The target is HutX, a cytosolic heme utilization carrier protein from Chrysiogenaceae.

Target sequence: MTSVPETLQDEIRAIVEKNPSIMLSQLAREHGLEEGQIMPLLSPDMAVAVPADHFMDLWKEISQWKRITFIVVNEGMVVEVKGTLPQGSSGHGMFNLHEADNPLGGHIFIGKLGSIWLLSKPHFGVESHSVHFFTRENKPMFAVYVGRDPETRQLLEEVKNHFLTLKAKYGDHS

Starting antibody Fv, with heavy (HC) and light (LC) chains each numbered sequentially: VH: QVQLQESGPGLVKPSETLSLTCTVSGYPITDGDFLNWIRQPFGKGLEWMGYIWFKGKTAFNPSLKNRVTISRDTSKNQFSLKLSSVTAADTAVYYCAREGNKPYEYYWGQGTTVTVSS VL: DIQMTQSPSSLSASVGDRVTITCRASQDIAYSLNWYQQKPGKAPKLLIYYADRLQSGVPSRFSGSGSGTDYTFTISSLQPEDIATYFCQQQNIFTSTFGGGTKLEIK

Predicted structure:
């Protein structure tokens, strides 16, 4: 990530080290940054990049996860969809979500996609793992969180293990 | 190997309906595929005519939309174009094209020339 | 309805030259722009999608760039086999429009 001054980079790293649960959206806003500019400043244990042109392969893998939370945030709302991530197909400049019996549908304009990050970071003090998608302008598009058992509220171990396998794959310079 | 082949009459009289079929081989067409028709008047550029997609949804070039019908028959692995009330201005090479499941898998037919003449 | 203005309409260049072709959209198309090569008597071949992503099997001398309304296609070192007509295509949302094309010739 270019154009973030070194002193600001060091400041951001220090803040996250002291408060690993800090909301990255808040941190970005307070320092005049886009959220995607913060991702490469996080430690390799916390954040691992996935090349944007791996979107289709990554989506195919994470659509097999038994439970996720799909999250979109904008100025006026947070939308959460819990369940499975639907399979989709590309066409007409979009990635199109049309899996039967999946309540999550629509279109992703993957031409706008600039970066993808695998993030292991506490969310409100609770262990969390998530996949974050950013525009070419480093703005958040959406995120997919590793799901939890609705009764125990623990992360689904099988899904968490697959997520960590992806992090190792992309973090080790295969 | 995926191939698309256009078929239909090469000569159509003015005011009649132009009807073409695209046969897809090597790949079964699916609901997620965008099945397009594009034409190219002789010596001119390409003009997108429209597509048929998921659950039979269609979109058409606004300049043509009241004359164009696109349909598909998945059991025959085919999709079709009808263009009504043709004039000499509709003389062109007509292409079918499939956009599908991998990033920008674009398969184009070889094209078929349709002449509108008395 | 989105209009695509492609320039130049024709271009003559020597082997090894850098060639650029531009497309301008009448409104923001958000990187939903493809570049095609068409040789005489043949269907178009996709070279670049999403403005700057190279299709599989396309030589690296071909590239695309741009954003918003203004997009550029570049051949870094022209080769004899690059004689063709080149088209841009926008696919923003649910409709599509092609540029008028650029006929490229080798001197």
């Amino acid at each position: 990530m270019t154009s973030v001054p070194e002193t600001l980079q060091d400041e951001i790293r220090a803040i996250v080290e002291k408060n690993p649960s800090i909301m990255l959206s808040q941190l970005a806003r307070e320092h005049g940054l886009e959220e995607g500019q913060i991702m490469p400043l996080l430690s390799p244990d916390m954040a691992v990049a996935v090349p944007a042109d791996h979107f289709m392969d990554l989506w195919k893998e994470i659509s097999q996860w038994k439970r996720i939370t799909f999250i979109v945030v904008n100025e006026g709302m947070v939308v959460e969809v819990k369940g499975t991530l639907p399979q989709g197909s590309s066409g007409h400049g979009m990635f199109n979500l049309h899996e039967a019996d999946n309540p999550l549908g629509g279109h992703i304009f993957i031409g706008k996609l600039g970066s993808i990050w695998l993030l292991s970071k506490p969310h409100f003090g609770v262990e969390s793992h998530s996949v974050h998608f950013f525009t070419r302008e480093n703005k958040p598009m959406f995120a997919v969180y590793v799901g939890r058992d609705p009764e125990t509220r623990q992360l689904l171990e099988e899904v968490k293990n697959h997520f960590l396998t992806l992090k190792a794959k992309y973090g080790d310079h295969s | 190997q995926v191939q698309l082949q256009e078929s239909g009459p090469g000569l159509v009289k003015p005011s009649e309906t132009l009807s073409l079929t695209c046969t897809v081989s090597g790949y079964p067409i699916t609901d997620g595929d965008f099945l397009n028709w594009i034409r190219q008047p002789f010596g001119k550029g390409l003009e997108w005519m429209g597509y048929i997609w998921f659950k039979g949804k269609t979109a058409f070039n606004p300049s043509l939309k009241n004359r164009v019908t696109i349909s598909r028959d998945t059991s025959k692995n085919q999709f079709s174009l009808k263009l009504s009330s043709v004039t000499a201005a509709d003389t062109a090479v007509y292409y079918c094209a499939r956009e599908g499941n991998k990033p920008y898998e674009y398969y184009w037919g070889q094209g078929t020339t349709v002449t509108v003449s008395s | 309805d989105i209009q695509m203005t492609q320039s130049p309409s024709s271009l003559s260049a020597s082997v090894g030259d850098r060639v650029t072709i531009t497309c301008r959209a009448s409104q923001d198309i958000a990187y939903s722009l493809n570049w095609y090569q068409q040789k005489p008597g043949k269907a178009p071949k996709l070279l670049i999608y999403y403005a700057d992503r190279l299709q599989s099997g396309v030589p690296s001398r071909f590239s695309g760039s741009g954003s918003g309304t203004d997009y550029t296609f570049t051949i870094s070192s022209l080769q004899p086999e690059d004689i063709a007509t080149y088209f841009c295509q926008q696919q923003n949302i649910f409709t599509s429009t092609f540029g008028g094309g650029t006929k490229l010739e080798i001197k």

Nothing here was measured; all structures and effects on binding are model predictions.

Does HC F54Y/Y104E strengthen binding over the template, meaning the best design so far? HC F54 in CDR-H2 rests against target H98, while HC Y104 in CDR-H3 grazes target S90, H92 and G93. No, predicted binding stays about the same. The new tyrosine adds a hydrogen bond to the H98 backbone and the glutamate finds no steady partner. The template is unchanged.

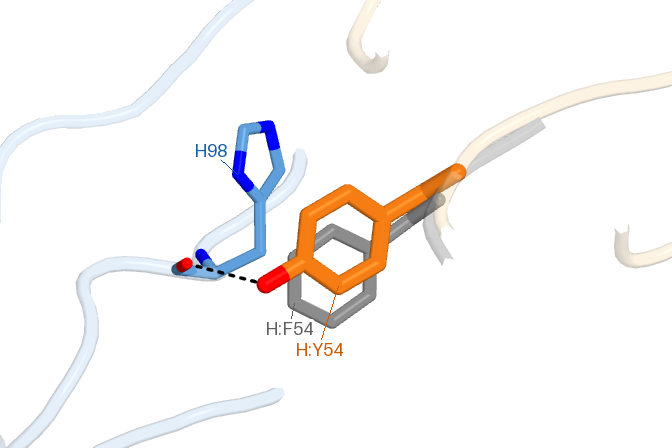
HC F54Y beside target H98, with the old side chain gray, the new one orange and target residues blue. Dashes in these pictures mark polar contacts in a single prediction; a bond that most other predictions lack is treated as absent in the text.

Is the binder improved by HC Y104E/LC T95I, where LC T95 in CDR-L3 shares a backbone hydrogen bond with target H92? It appears not; the prediction hardly moves. The isoleucine only brushes H92, but neighboring LC F94 picks up a backbone bond to it, perhaps compensating. The template stays.

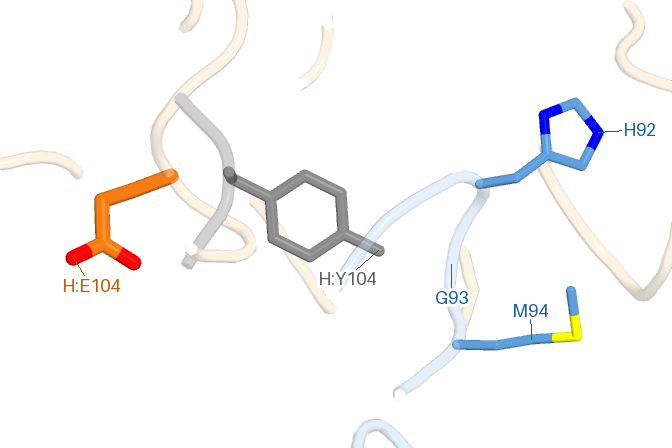
HC Y104E with target H92, G93 and M94.

How does HC P103I rate, replacing a CDR-H3 proline with no steady target contact: helpful, harmful or neutral? Neutral, as modelled. The isoleucine nestles against target M56, S90 and I110 and gains a backbone hydrogen bond to S90. These contacts bring no evident benefit, and the swap is dropped.

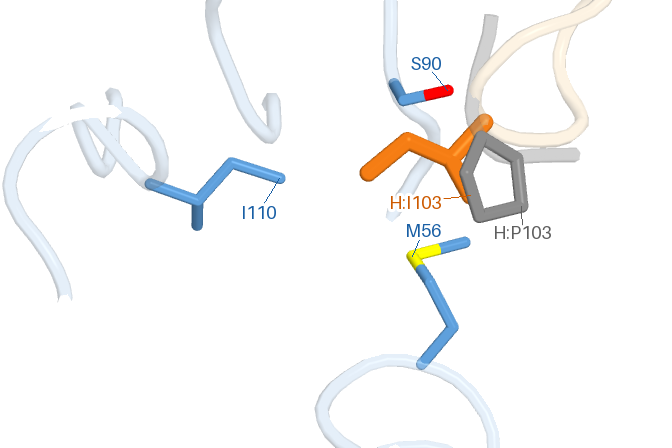
HC P103I with target M56, S90 and I110.

Relative to the template, is LC S32N, at a CDR-L1 serine skimming target G93, tighter or looser? Neither; predicted affinity roughly matches. Asparagine makes fuller contact with G93, apparently too little to matter, so serine stays.

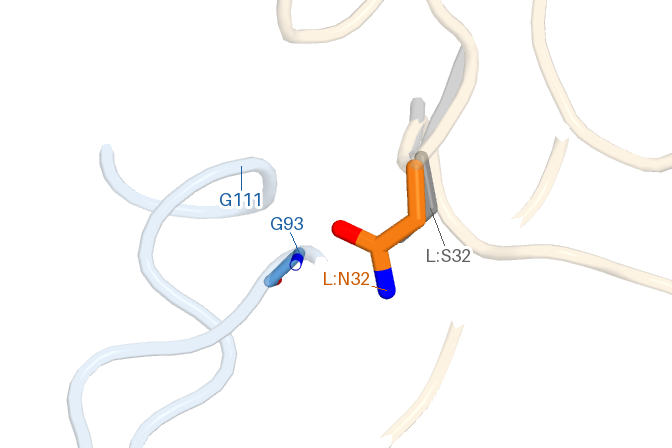
LC S32N with target G93 and G111.

Does LC Y31H/D52A strengthen binding? LC Y31 in CDR-L1 lies against target G111, K112 and R136 and hydrogen-bonds to E137; LC D52 in CDR-L2 forms a salt bridge with R136. No, predicted binding gets far weaker, and the candidate is rejected. It cannot be placed reliably on the target. Both swaps alter partners of R136, so the blame cannot be divided.

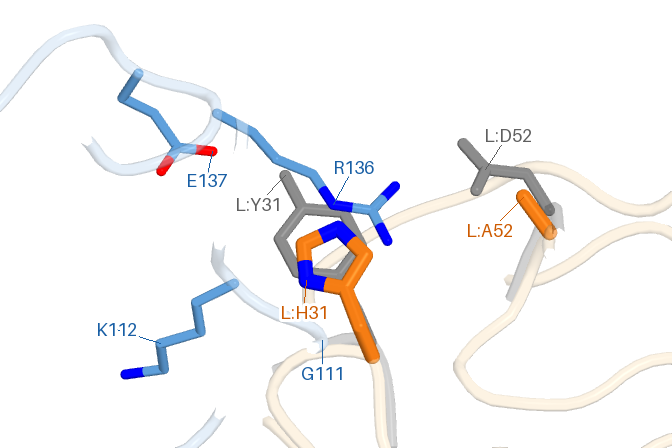
LC Y31H/D52A overlaid on the template's pose, with target G111, K112, R136 and E137.

Is the binder improved by LC Y50K? This CDR-L2 tyrosine covers target G93, I110 and G111 and shares a backbone hydrogen bond with R136. It appears not; predicted binding worsens sharply, and the swap is discarded. No dependable pose emerges. A flexible, positive side chain probably makes a poor substitute for a flat ring so near target R136.

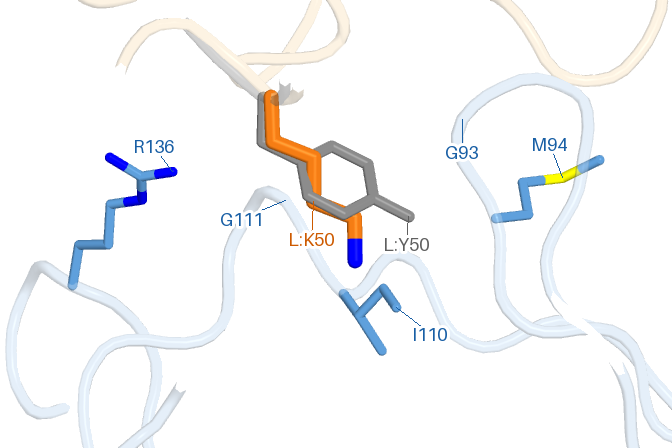
LC Y50K overlaid on the template's pose, with target G93, M94, I110, G111 and R136.

How does HC N101Q/LC I93W rate, given that HC N101 in CDR-H3 contacts target S89 and LC I93 in CDR-L3 grazes target H92 and M94? It helps predicted binding, and this candidate becomes the template. Glutamine keeps the S89 contact, while tryptophan reaches target F109 and gains a backbone hydrogen bond to H92. The aromatic packing is a plausible cause, though neither swap is tested alone.

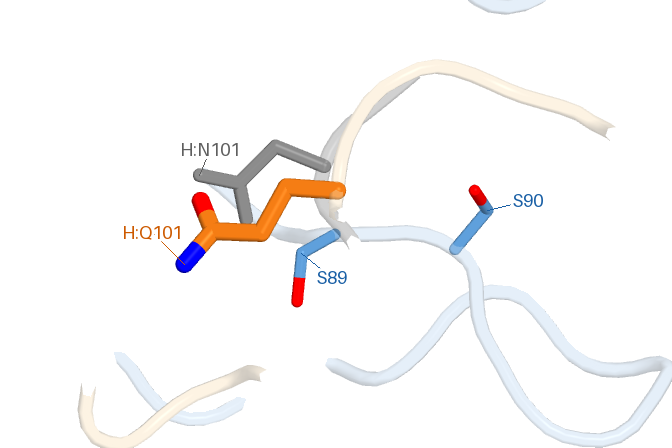
HC N101Q with target S89 and S90.

Is the HC F54N/LC A30S candidate tighter or looser, where HC F54 leans on target H98 and LC A30 in CDR-L1 on target K112? Tighter, by prediction, and both swaps are carried forward. Serine still meets K112, asparagine only brushes H98, and HC K102 gains a backbone hydrogen bond to target S90. The contacts do not settle which swap helps.

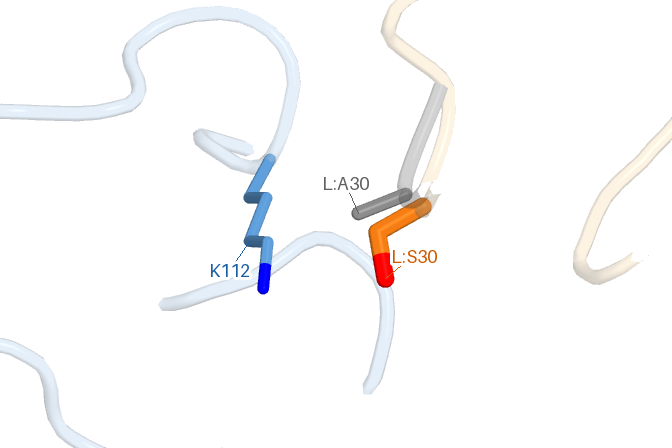
LC A30S beside target K112.

Does HC Y51S, replacing a CDR-H2 ring set against target H92, strengthen binding? No, predicted binding gets weaker, and tyrosine stays. Serine hydrogen-bonds to H92, but HC W53 loses its hold on target N96 and H107. The ring may both cover H92 and help position that tryptophan.

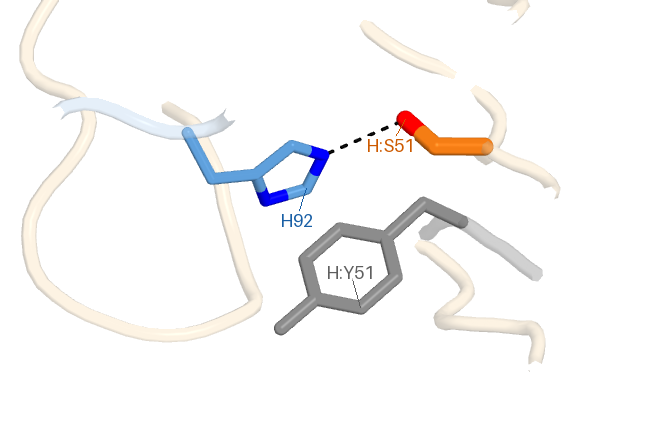
HC Y51S beside target H92.

Is the binder improved by HC Y51R/LC S30N, at the residues touching target H92 and K112 respectively? It appears not; predicted binding is far worse, so the template stands. Each new side chain adds a hydrogen bond to its partner, yet HC W53 again leaves target N96 and H107, and HC F34 leaves N96. This fits a supporting role for HC Y51, although the LC swap may contribute.

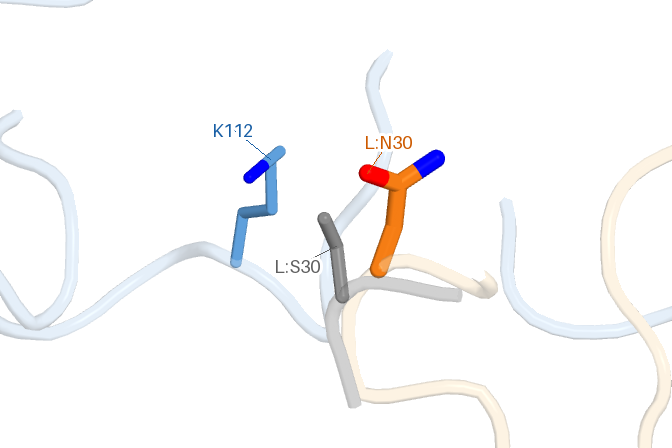
LC S30N beside target K112.

How does LC Y50H rate, replacing the tyrosine over target G93, I110 and G111? It helps, in the model, and joins the template. Histidine keeps the I110 and G111 contacts and the backbone bond with target R136, and now hydrogen-bonds to the G93 backbone. Unlike lysine, it offers a compact, flat polar ring, which likely suits the exposed backbone around these glycines.

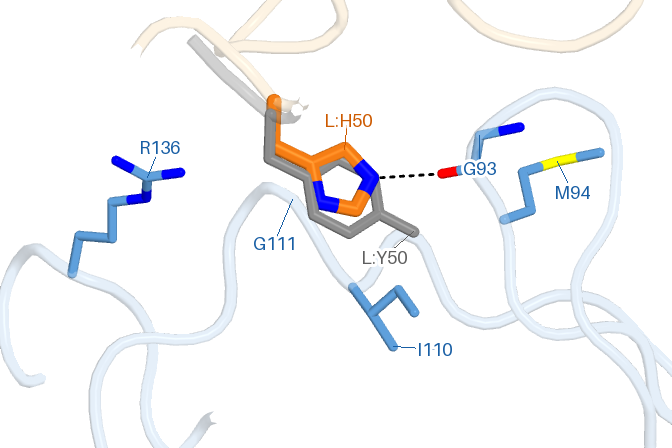
LC Y50H with target G93, M94, I110, G111 and R136.

Is LC Y31A tighter or looser than the template, whose tyrosine touches target G111 and R136 and hydrogen-bonds to E137? Far looser, as predicted, and it is not kept. Alanine retains only G111. This lone swap suggests that the tyrosine's reach to R136 and E137 is a major anchor.

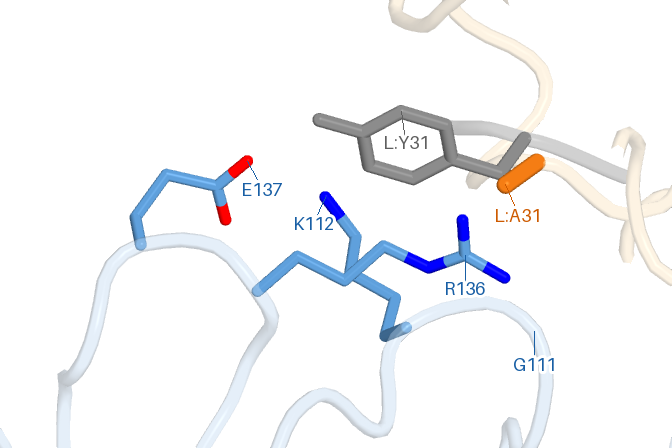
LC Y31A with target G111, K112, R136 and E137.

Does HC W53H/LC Y31S strengthen binding? HC W53 in CDR-H2 spans target N96, H98 and H107, and LC Y31 links target G111 with R136 and E137. No, predicted binding gets much weaker, and the template is retained. Histidine keeps only N96 and serine only G111. Losing the tyrosine could suffice to explain this, leaving the tryptophan's share uncertain.

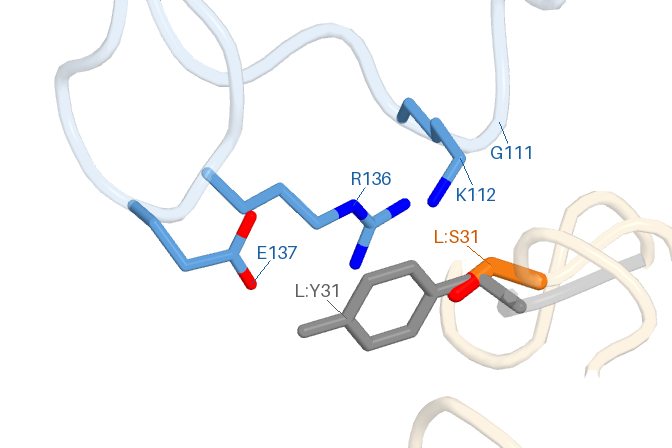
LC Y31S with target G111, K112, R136 and E137.

Is the binder improved by LC S96H, at a CDR-L3 serine in light contact with target H92? It appears not; predicted binding falls steeply, so serine remains. Histidine presses on H92 and hydrogen-bonds to it, and LC F94 gains contacts there too. These gains do not explain the loss; crowding around H92 is one possibility.

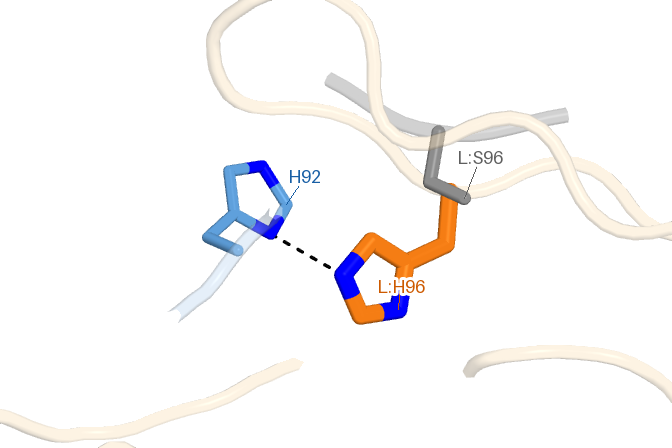
LC S96H beside target H92.

How does HC G100S/LC Y31E rate, where HC G100 in CDR-H3 skims target S90 and LC Y31 contacts target G111, R136 and E137? It hurts predicted binding badly and is set aside. Serine has no steady contact, while glutamate keeps G111 and forms a salt bridge with target K112 but abandons R136 and E137. The new charge pair probably cannot replace the tyrosine, though the HC swap may also cost something.

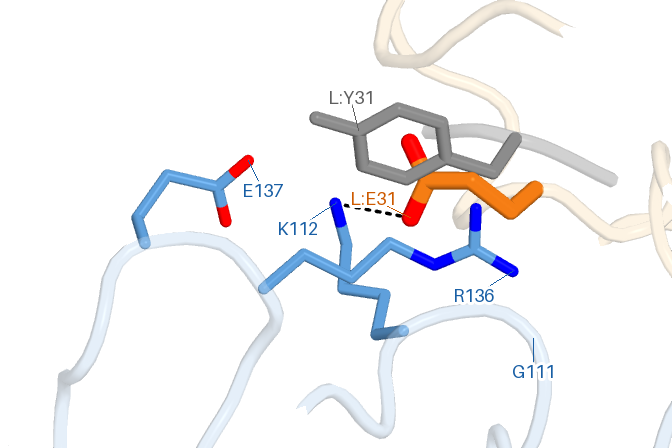
LC Y31E with target G111, K112, R136 and E137.

The best design carries HC F54N/N101Q and LC A30S/Y50H/I93W. It is predicted to bind far better than the start, with a confidently modelled interface.

Its sequence: VH: QVQLQESGPGLVKPSETLSLTCTVSGYPITDGDFLNWIRQPFGKGLEWMGYIWNKGKTAFNPSLKNRVTISRDTSKNQFSLKLSSVTAADTAVYYCAREGQKPYEYYWGQGTTVTVSS VL: DIQMTQSPSSLSASVGDRVTITCRASQDISYSLNWYQQKPGKAPKLLIYHADRLQSGVPSRFSGSGSGTDYTFTISSLQPEDIATYFCQQQNWFTSTFGGGTKLEIK

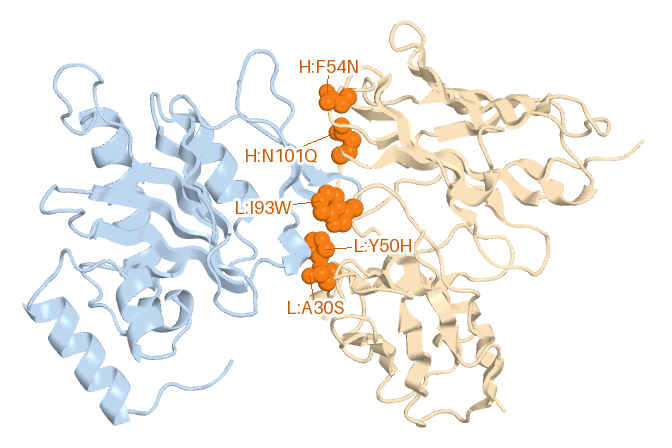
The final complex, with the target pale blue, the binder pale orange and side chains that differ from the start as orange spheres.

The predictions favor a binder that holds two neighboring patches of HutX. At target I110, G111, R136 and E137, they favor tyrosine at LC 31 and histidine at LC 50, with LC D52 supplying a salt bridge whose value is not tested alone. Around the loop at target H92, they favor tyrosine at HC 51 and a small residue at LC 96. Aromatics line the surroundings: HC F34 on target G91, H92 and N96, HC W53 on N96, H98 and H107, LC F94 on M94 and H107, and LC W93 on F109. HC N54, HC Q101 and LC S30 are favored, like LC W93, only as parts of paired swaps.

The predictions argue against replacing LC Y31 or HC Y51, putting lysine at LC 50, or enlarging LC S96 to histidine. Against this target, a new hydrogen bond or salt bridge is a poor trade for a well-seated ring.